# A minibinder against a Eubacteriales anti-sigma factor antagonist

The starting design was a 67-residue minibinder that laid two helices and the loop between them across a largely helical face of its target, an anti-sigma factor antagonist from Eubacteriales.

Starting design: PKEVLRIILVIVKNSPEQKDMIEDLIIDAKRWQKFSEEEKKIFDRAIEVIRENGDAEEIEELLKQLL

Target: MAVAYTTHNRMLTVALSGDIDHHRVKGLVQDLEREIDEVLPRQLIVDCAGITFMDSSGIAVLLRLWQRMEELAGTIQVTGLPDQPARVLRAAGLQRLIPLT

The two are predicted to dock like this:
Amino acid sequence: MAVAYTTHNRMLTVALSGDIDHHRVKGLVQDLEREIDEVLPRQLIVDCAGITFMDSSGIAVLLRLWQRMEELAGTIQVTGLPDQPARVLRAAGLQRLIPLT
Amino acid sequence: PKEVLRIILVIVKNSPEQKDMIEDLIIDAKRWQKFSEEEKKIFDRAIEVIRENGDAEEIEELLKQLL
């Protein structure tokens, strides 16, 4: 699993690739929250085009990011969802909180 | 507000071993939203169950009371 960060003004883009599962989720969240706290973005874009697999741990990651962006009075959106991760996130109802494009 | 709780319930049901993550989500949900003192006690009890390595079914039952 890999994470890449790109910043433009107050927009932080996080590109996630590989498998998101319970073995990696705690370290992933810690890294993501650290970067958000350093950048203090107004907009967070989570680019999921490189994700190959997601279990319910991915739901927890995105919910934590949503909560953090609410604290910063910013926005979050998810882009590039492959079919399998999209099914996981929609089954949990995450689209009611985060735009899934 | 209730969408957050429903999402946490999905995580508790499908990934109960993620206790640290679930605890953090519940703590954040309690702080983020305006709840009555009675509802806050339900959050506090759910957190206690997690810290005691308690049953995921008890956590589910507690959180469902908030829905």

Every structure and outcome here reflects a computed view of the interface, and none was measured in a lab.

On binder helix 1, V4, I7, V10 and I11 covered a hydrophobic patch formed by target I59, A60, L63, W66, A92, L94 and L97, while binder E3 paired with target R96. In the loop, binder S15 and Q18 hydrogen-bonded to target S56 and S57, respectively. On helix 2, binder M21 and L25 lay over target A60, and binder D28 and R31 formed salt bridges with target R64 and E71. Binder W32 rested on target W66.

Each design was made from, and compared with, the best one so far, called the template.

## The contact faces of the two helices

The V10M variant, modelled in complex with the target, seemed no different as a binder. Valine at this helix 1 position touched target A92, and methionine did the same. The longer side chain found no additional partner, and V10 was retained.

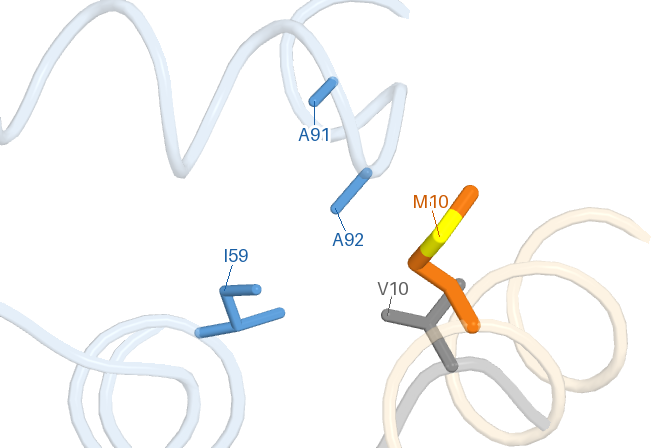
V10M, with the old side chain in gray, the new one in orange, and target I59, A91 and A92 in blue. Here and below, any dashes link polar atoms that lie close in one sampled model; the text follows the consensus of the predictions, so the two can differ.

With D20H, L25D and R31H introduced on helix 2, predicted affinity for the target fell. In the template, L25 had nestled against target A60, L63 and R64, binder R31 had paired with target E71, and binder D20 had no consistent partner. The variant could not be placed reliably and was dropped. Burying a carboxylate in leucine's place may have been costly, but so may losing the arginine, and the effects were not separated.

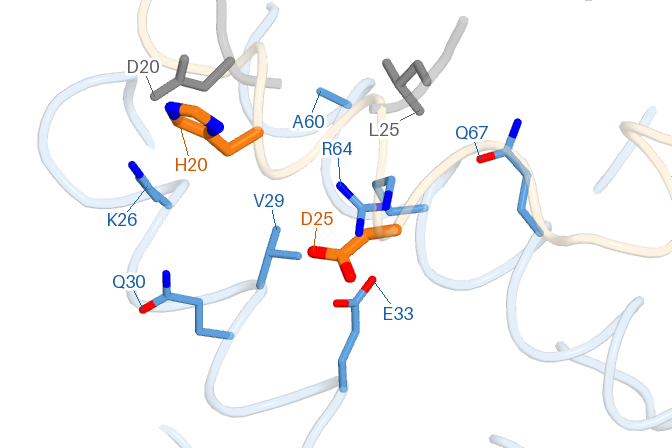
L25D and D20H laid onto the template's pose, near target K26, V29, A60, R64 and Q67.

With I7R, D20Y and A29L in place, the binder was predicted to bind worse, and the template stood. Of these positions, only I7 on helix 1 had made steady contact, sitting among target L63, L94 and L97. No dependable pose emerged for the variant. A charged arginine among leucines was the likeliest problem, although the helix 2 mutations could have contributed.

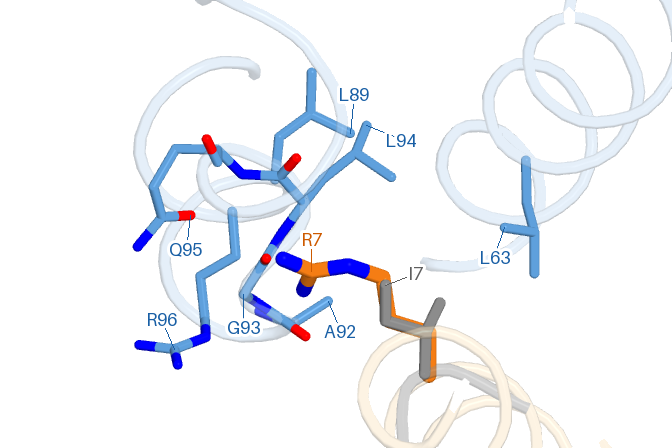
I7R superimposed on the template's pose, with target L63, A92, L94 and R96.

The V4S and I7H variant, set against the template, was a weaker predicted binder. Binder V4 had touched target L63 and W66, next to the leucines contacted by binder I7. Both replacements were more polar, which probably left helix 1 poorly matched to this greasy surface. The variant's placement was too uncertain to show new contacts, and neither mutation was kept.

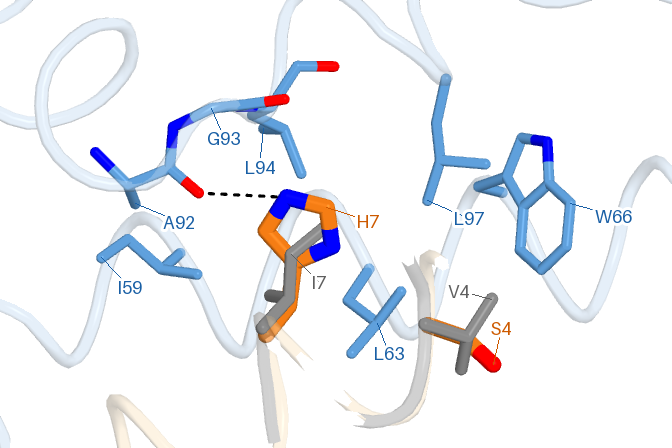
I7H and V4S beside target L63, W66, L94 and L97.

For the design carrying E3S and E17D, computed affinity was similar to the template's. Binder E3 had leaned on target R96 and L97 and formed a salt bridge with the arginine. Serine instead hydrogen-bonded to target R96, suggesting that a neutral polar contact could serve here. In the binder loop, neither E17 nor D17 engaged the target consistently. The template was unchanged.

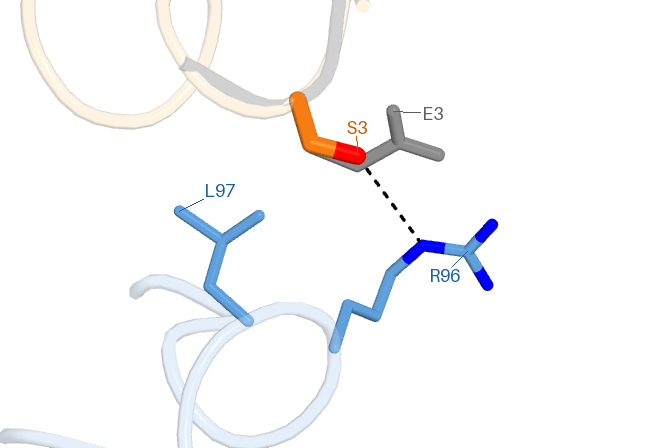
E3S next to target R96 and L97.

The I7Y variant's affinity was expected to sink below the template's. Isoleucine had fitted among target L63, L94 and L97, whereas the tyrosine design had no well-defined binding position and was discarded. This mutation isolated binder position 7. Together with the arginine and histidine designs, it suggested that the leucine cluster suited a compact aliphatic side chain better than a larger or more polar one.

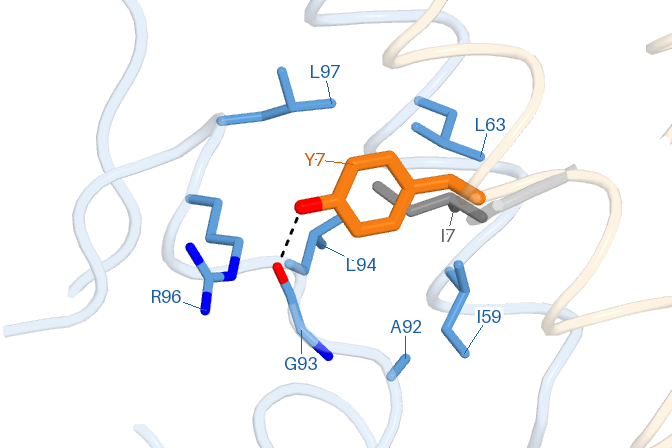
I7Y among target I59, L63, L94 and L97.

## The rim of the interface

Modelled with the target, the E17I variant appeared to bind about as well as the template. Neither glutamate nor isoleucine made a lasting contact from this loop position, which may explain why trading a charge for a hydrophobic group mattered so little. E17 stayed.

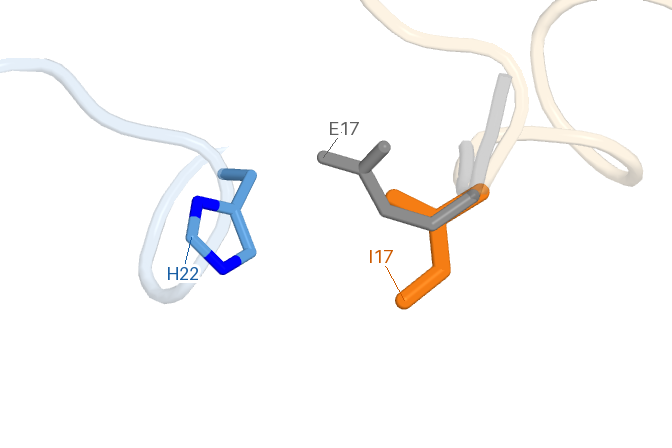
E17I near target H22.

When D20E was introduced, predicted affinity held steady. Aspartate, early in helix 2, had lacked a regular partner, while the longer glutamate reached target K26 to form a salt bridge. Exposed ion pairs compete with water and often yield little net benefit, as may have happened here. The mutation was not carried forward.

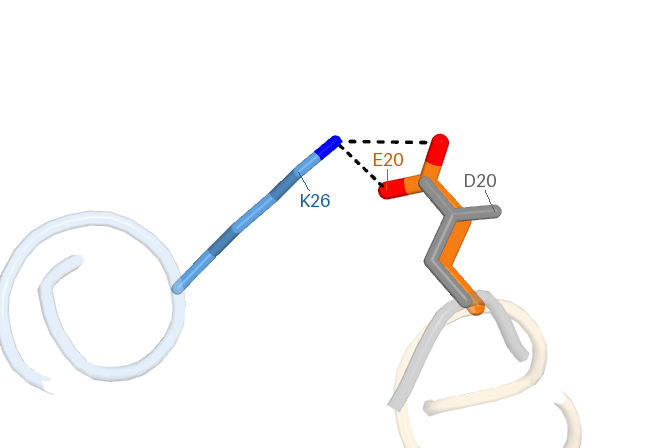
D20E alongside target K26.

With V4Y in place, the binder plausibly bound the same, as modelled. Tyrosine lay against target L63 and W66, just as valine had. This end of helix 1 apparently had room for an aromatic ring, unlike binder position 7, but gained nothing from it. The template kept V4.

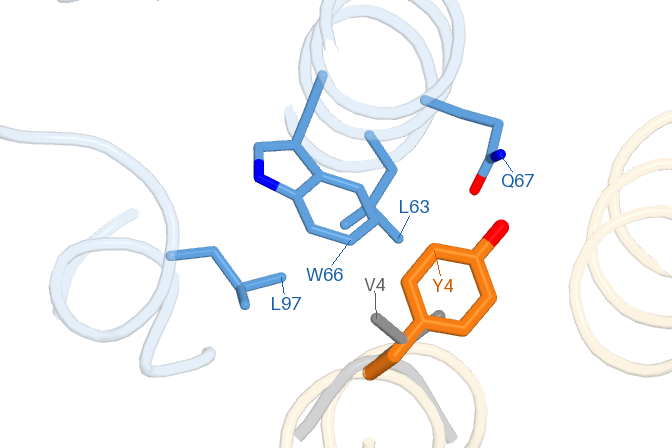
V4Y with target L63, W66, Q67 and L97.

## Helix 2 and the flanking loops

Compared with the template, the M21L and A29T variant was a stronger predicted binder. Binder M21 had touched only target A60, whereas the branched leucine also reached target V29 and R64. Farther along helix 2, threonine supplied a hydrogen bond to target Q67 where alanine had made no steady contact. Better packing, the added hydroxyl or both could have been responsible.

Contacts also shifted elsewhere. The backbone of binder N14 hydrogen-bonded to target S56, binder E17 settled against target H22, and binder Q18 bonded to that histidine's backbone. Binder E3 lost touch with target L97, as did binder L25 with target A60. This design became the template.

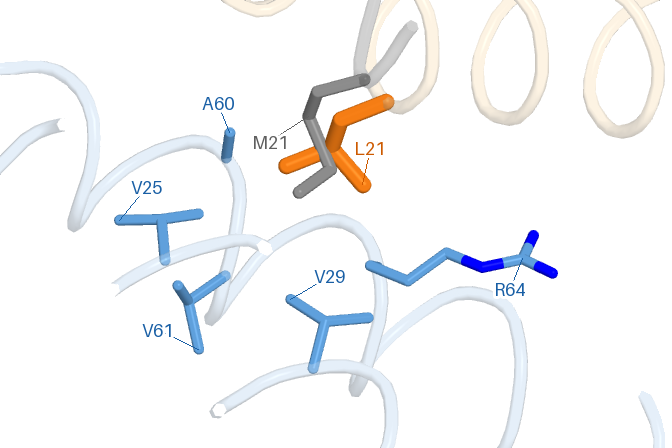
M21L amid target V25, V29, A60, V61 and R64.

For Q33R, predicted affinity was much like that of the new template. Glutamine, in the loop after helix 2, had no stable partner, and arginine only grazed target W66. Binder V4, Q18 and L21 lost their respective contacts with target L97, V25 and R64, without evident cost. The design was not adopted.

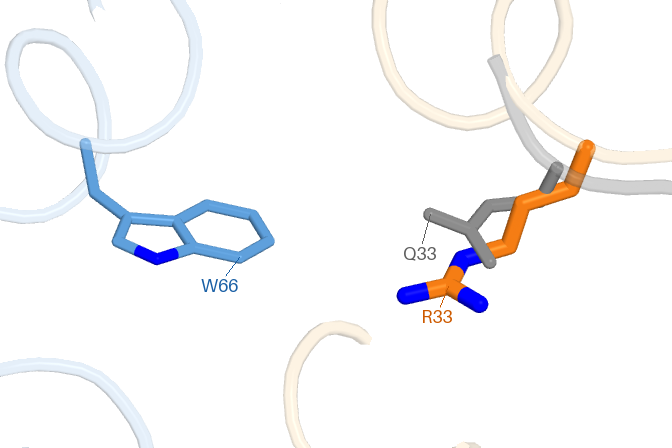
Q33R near target W66.

The computed affinity of the E3M, I11V and E17K variant dropped below the template's. Binder E3 had paired with target R96, binder I11 had covered target I59 and A60, and binder E17 had rested on target H22. Removing the salt bridge, shortening a hydrophobic side chain or reversing the loop charge could each have hurt. With no trustworthy pose, the contacts could not settle which, and all three mutations were left behind.

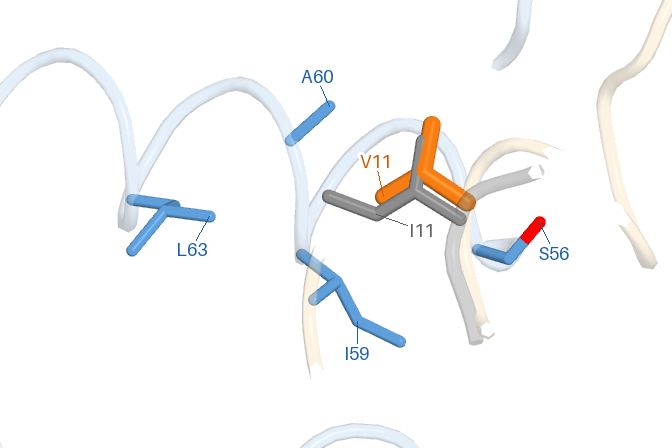
I11V facing target S56, I59, A60 and L63.

The S15A variant, modelled in the complex, seemed a stronger binder. The loop serine had hydrogen-bonded to target S56 and to the backbone of target S57, a residue it also lay against. Alanine simply touched target S56, and the backbone bond from binder N14 to that residue disappeared too. The contacts did not explain the gain, though alanine may have been cheaper to remove from water. S15A joined the template.

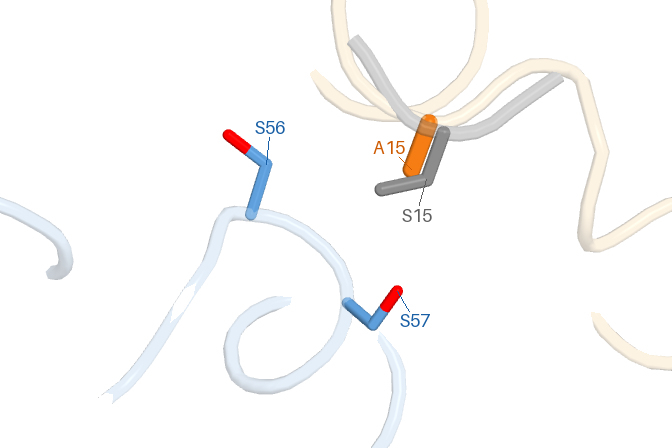
S15A beside target S56 and S57.

## The surface around target R64

With L25Y introduced, predicted affinity fell sharply. Leucine, in the middle of helix 2, had fitted against target L63 and R64, with its backbone hydrogen-bonded to target Q67. The tyrosine design could not be positioned with confidence and was set aside. The ring was probably too large for the space between the binder and target helices.

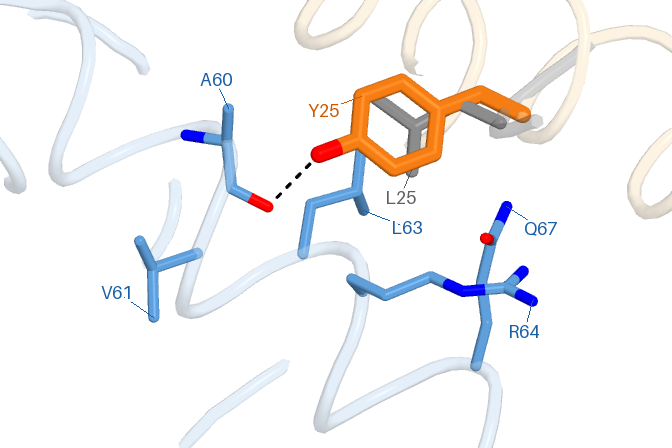
L25Y with target A60, V61, L63, R64 and Q67.

With V10L, L25Q and D28L in place, the binder was expected to bind far worse. Binder V10 had touched target A92, and binder L25 had lain against target L63 and R64. Binder D28 had formed a salt bridge with target R64 while sitting near the like charge of target E71. The variant gave no reliable pose. Glutamine may have been too long for its site, and leucine at binder position 28 offered nothing to charged neighbours, but no mutation could be singled out. The template remained.

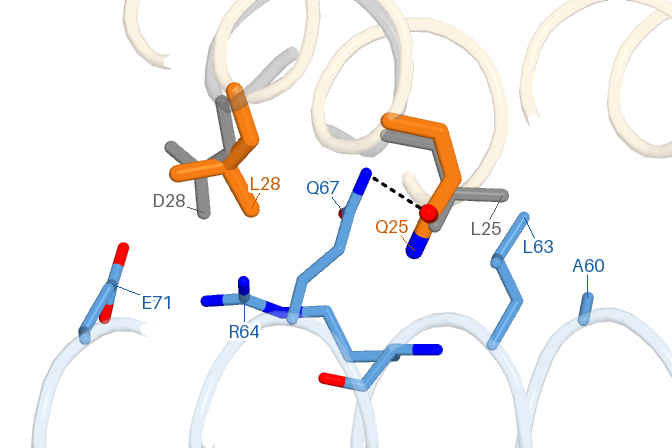
L25Q and D28L opposite target L63, R64, Q67 and E71.

## Polar contacts along the loop and helix 2

The Q18D variant, set against the template, was a far stronger predicted binder. Glutamine had hydrogen-bonded to target S57 and the backbone of target H22, and had touched target V25 and S57. Aspartate gave up that packing but kept a bond to target S57 and engaged the side chain of target H22. A short, less flexible carboxylate may have been well placed to accept hydrogen bonds from both histidine and serine. Q18D was carried forward.

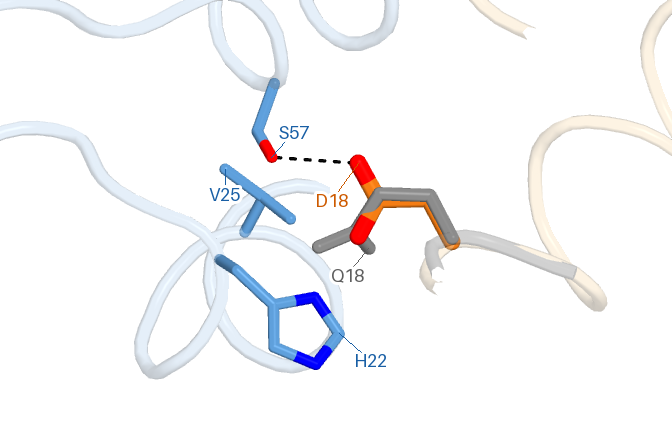
Q18D with target H22, V25 and S57.

For the design combining L25N, D28S and Q33R, predicted affinity was higher than the template's. Binder N25 lost leucine's contact with target A60 but kept the packing against target L63 and R64 and the backbone bond to target Q67. It added hydrogen bonds to target Q67 and the backbone of target R64. Asparagine is close to leucine in shape, so it could plausibly occupy the site while satisfying its amide.

Binder S28 exchanged the aspartate's salt bridge for hydrogen bonds to target R64 and E71 and a contact with target Q67, probably relieving repulsion from the glutamate. Binder position 33 had no steady contact before or after. Elsewhere, binder I8 and I11 came against target L63, and binder D18 against target S57. All three mutations were kept, with their individual contributions unresolved.

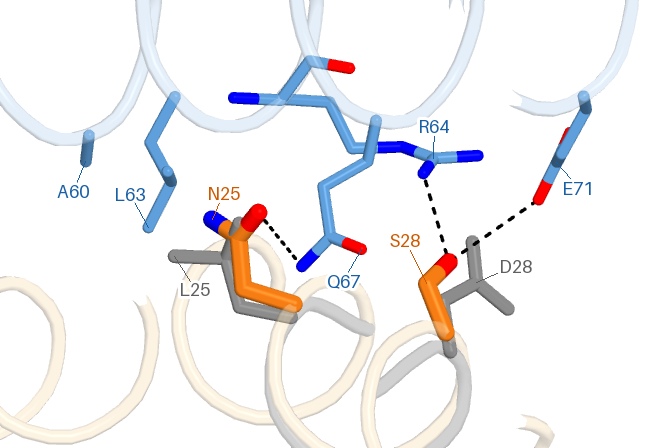
L25N and D28S facing target A60, L63, R64, Q67 and E71.

## The whole interface

That design was the best overall and was predicted to bind far better than the starting one. It carried S15A, Q18D, M21L, L25N, D28S, A29T and Q33R, and its interface was modelled with confidence.

Final design: PKEVLRIILVIVKNAPEDKDLIEDNIISTKRWRKFSEEEKKIFDRAIEVIRENGDAEEIEELLKQLL

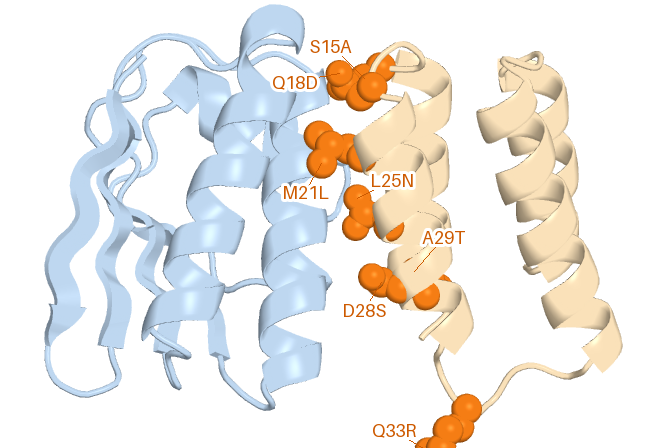
The final complex, with the target in pale blue, the binder in pale orange and the side chains that differ from the start as orange spheres.

The predictions favored a hydrophobic helix 1, with binder V4, I7, I8 and I11 gathered around target L63. Binder position 7 did best as isoleucine, while position 4 tolerated tyrosine and position 10 methionine. In the loop, they favored alanine at binder position 15 and, most strongly, aspartate at 18, bonded to target H22 and S57.

On helix 2, the favored residues came in groups. Binder L21 provided packing around target V29 and A60, and arrived with binder T29, which bonded to target Q67. The short, neutral, polar side chains of binder N25 and S28 together engaged target R64, Q67 and E71.

The clearest things to avoid were tyrosines at binder positions 7 and 25. Designs with several mutations also cautioned, less directly, against arginine or histidine at 7, aspartate or glutamine at 25, and leucine at 28. An added salt bridge or a larger side chain at the rim brought no predicted benefit. Overall, the predictions favored compact aliphatic side chains over the target's leucine patch and short hydrogen-bonding ones beside its polar residues.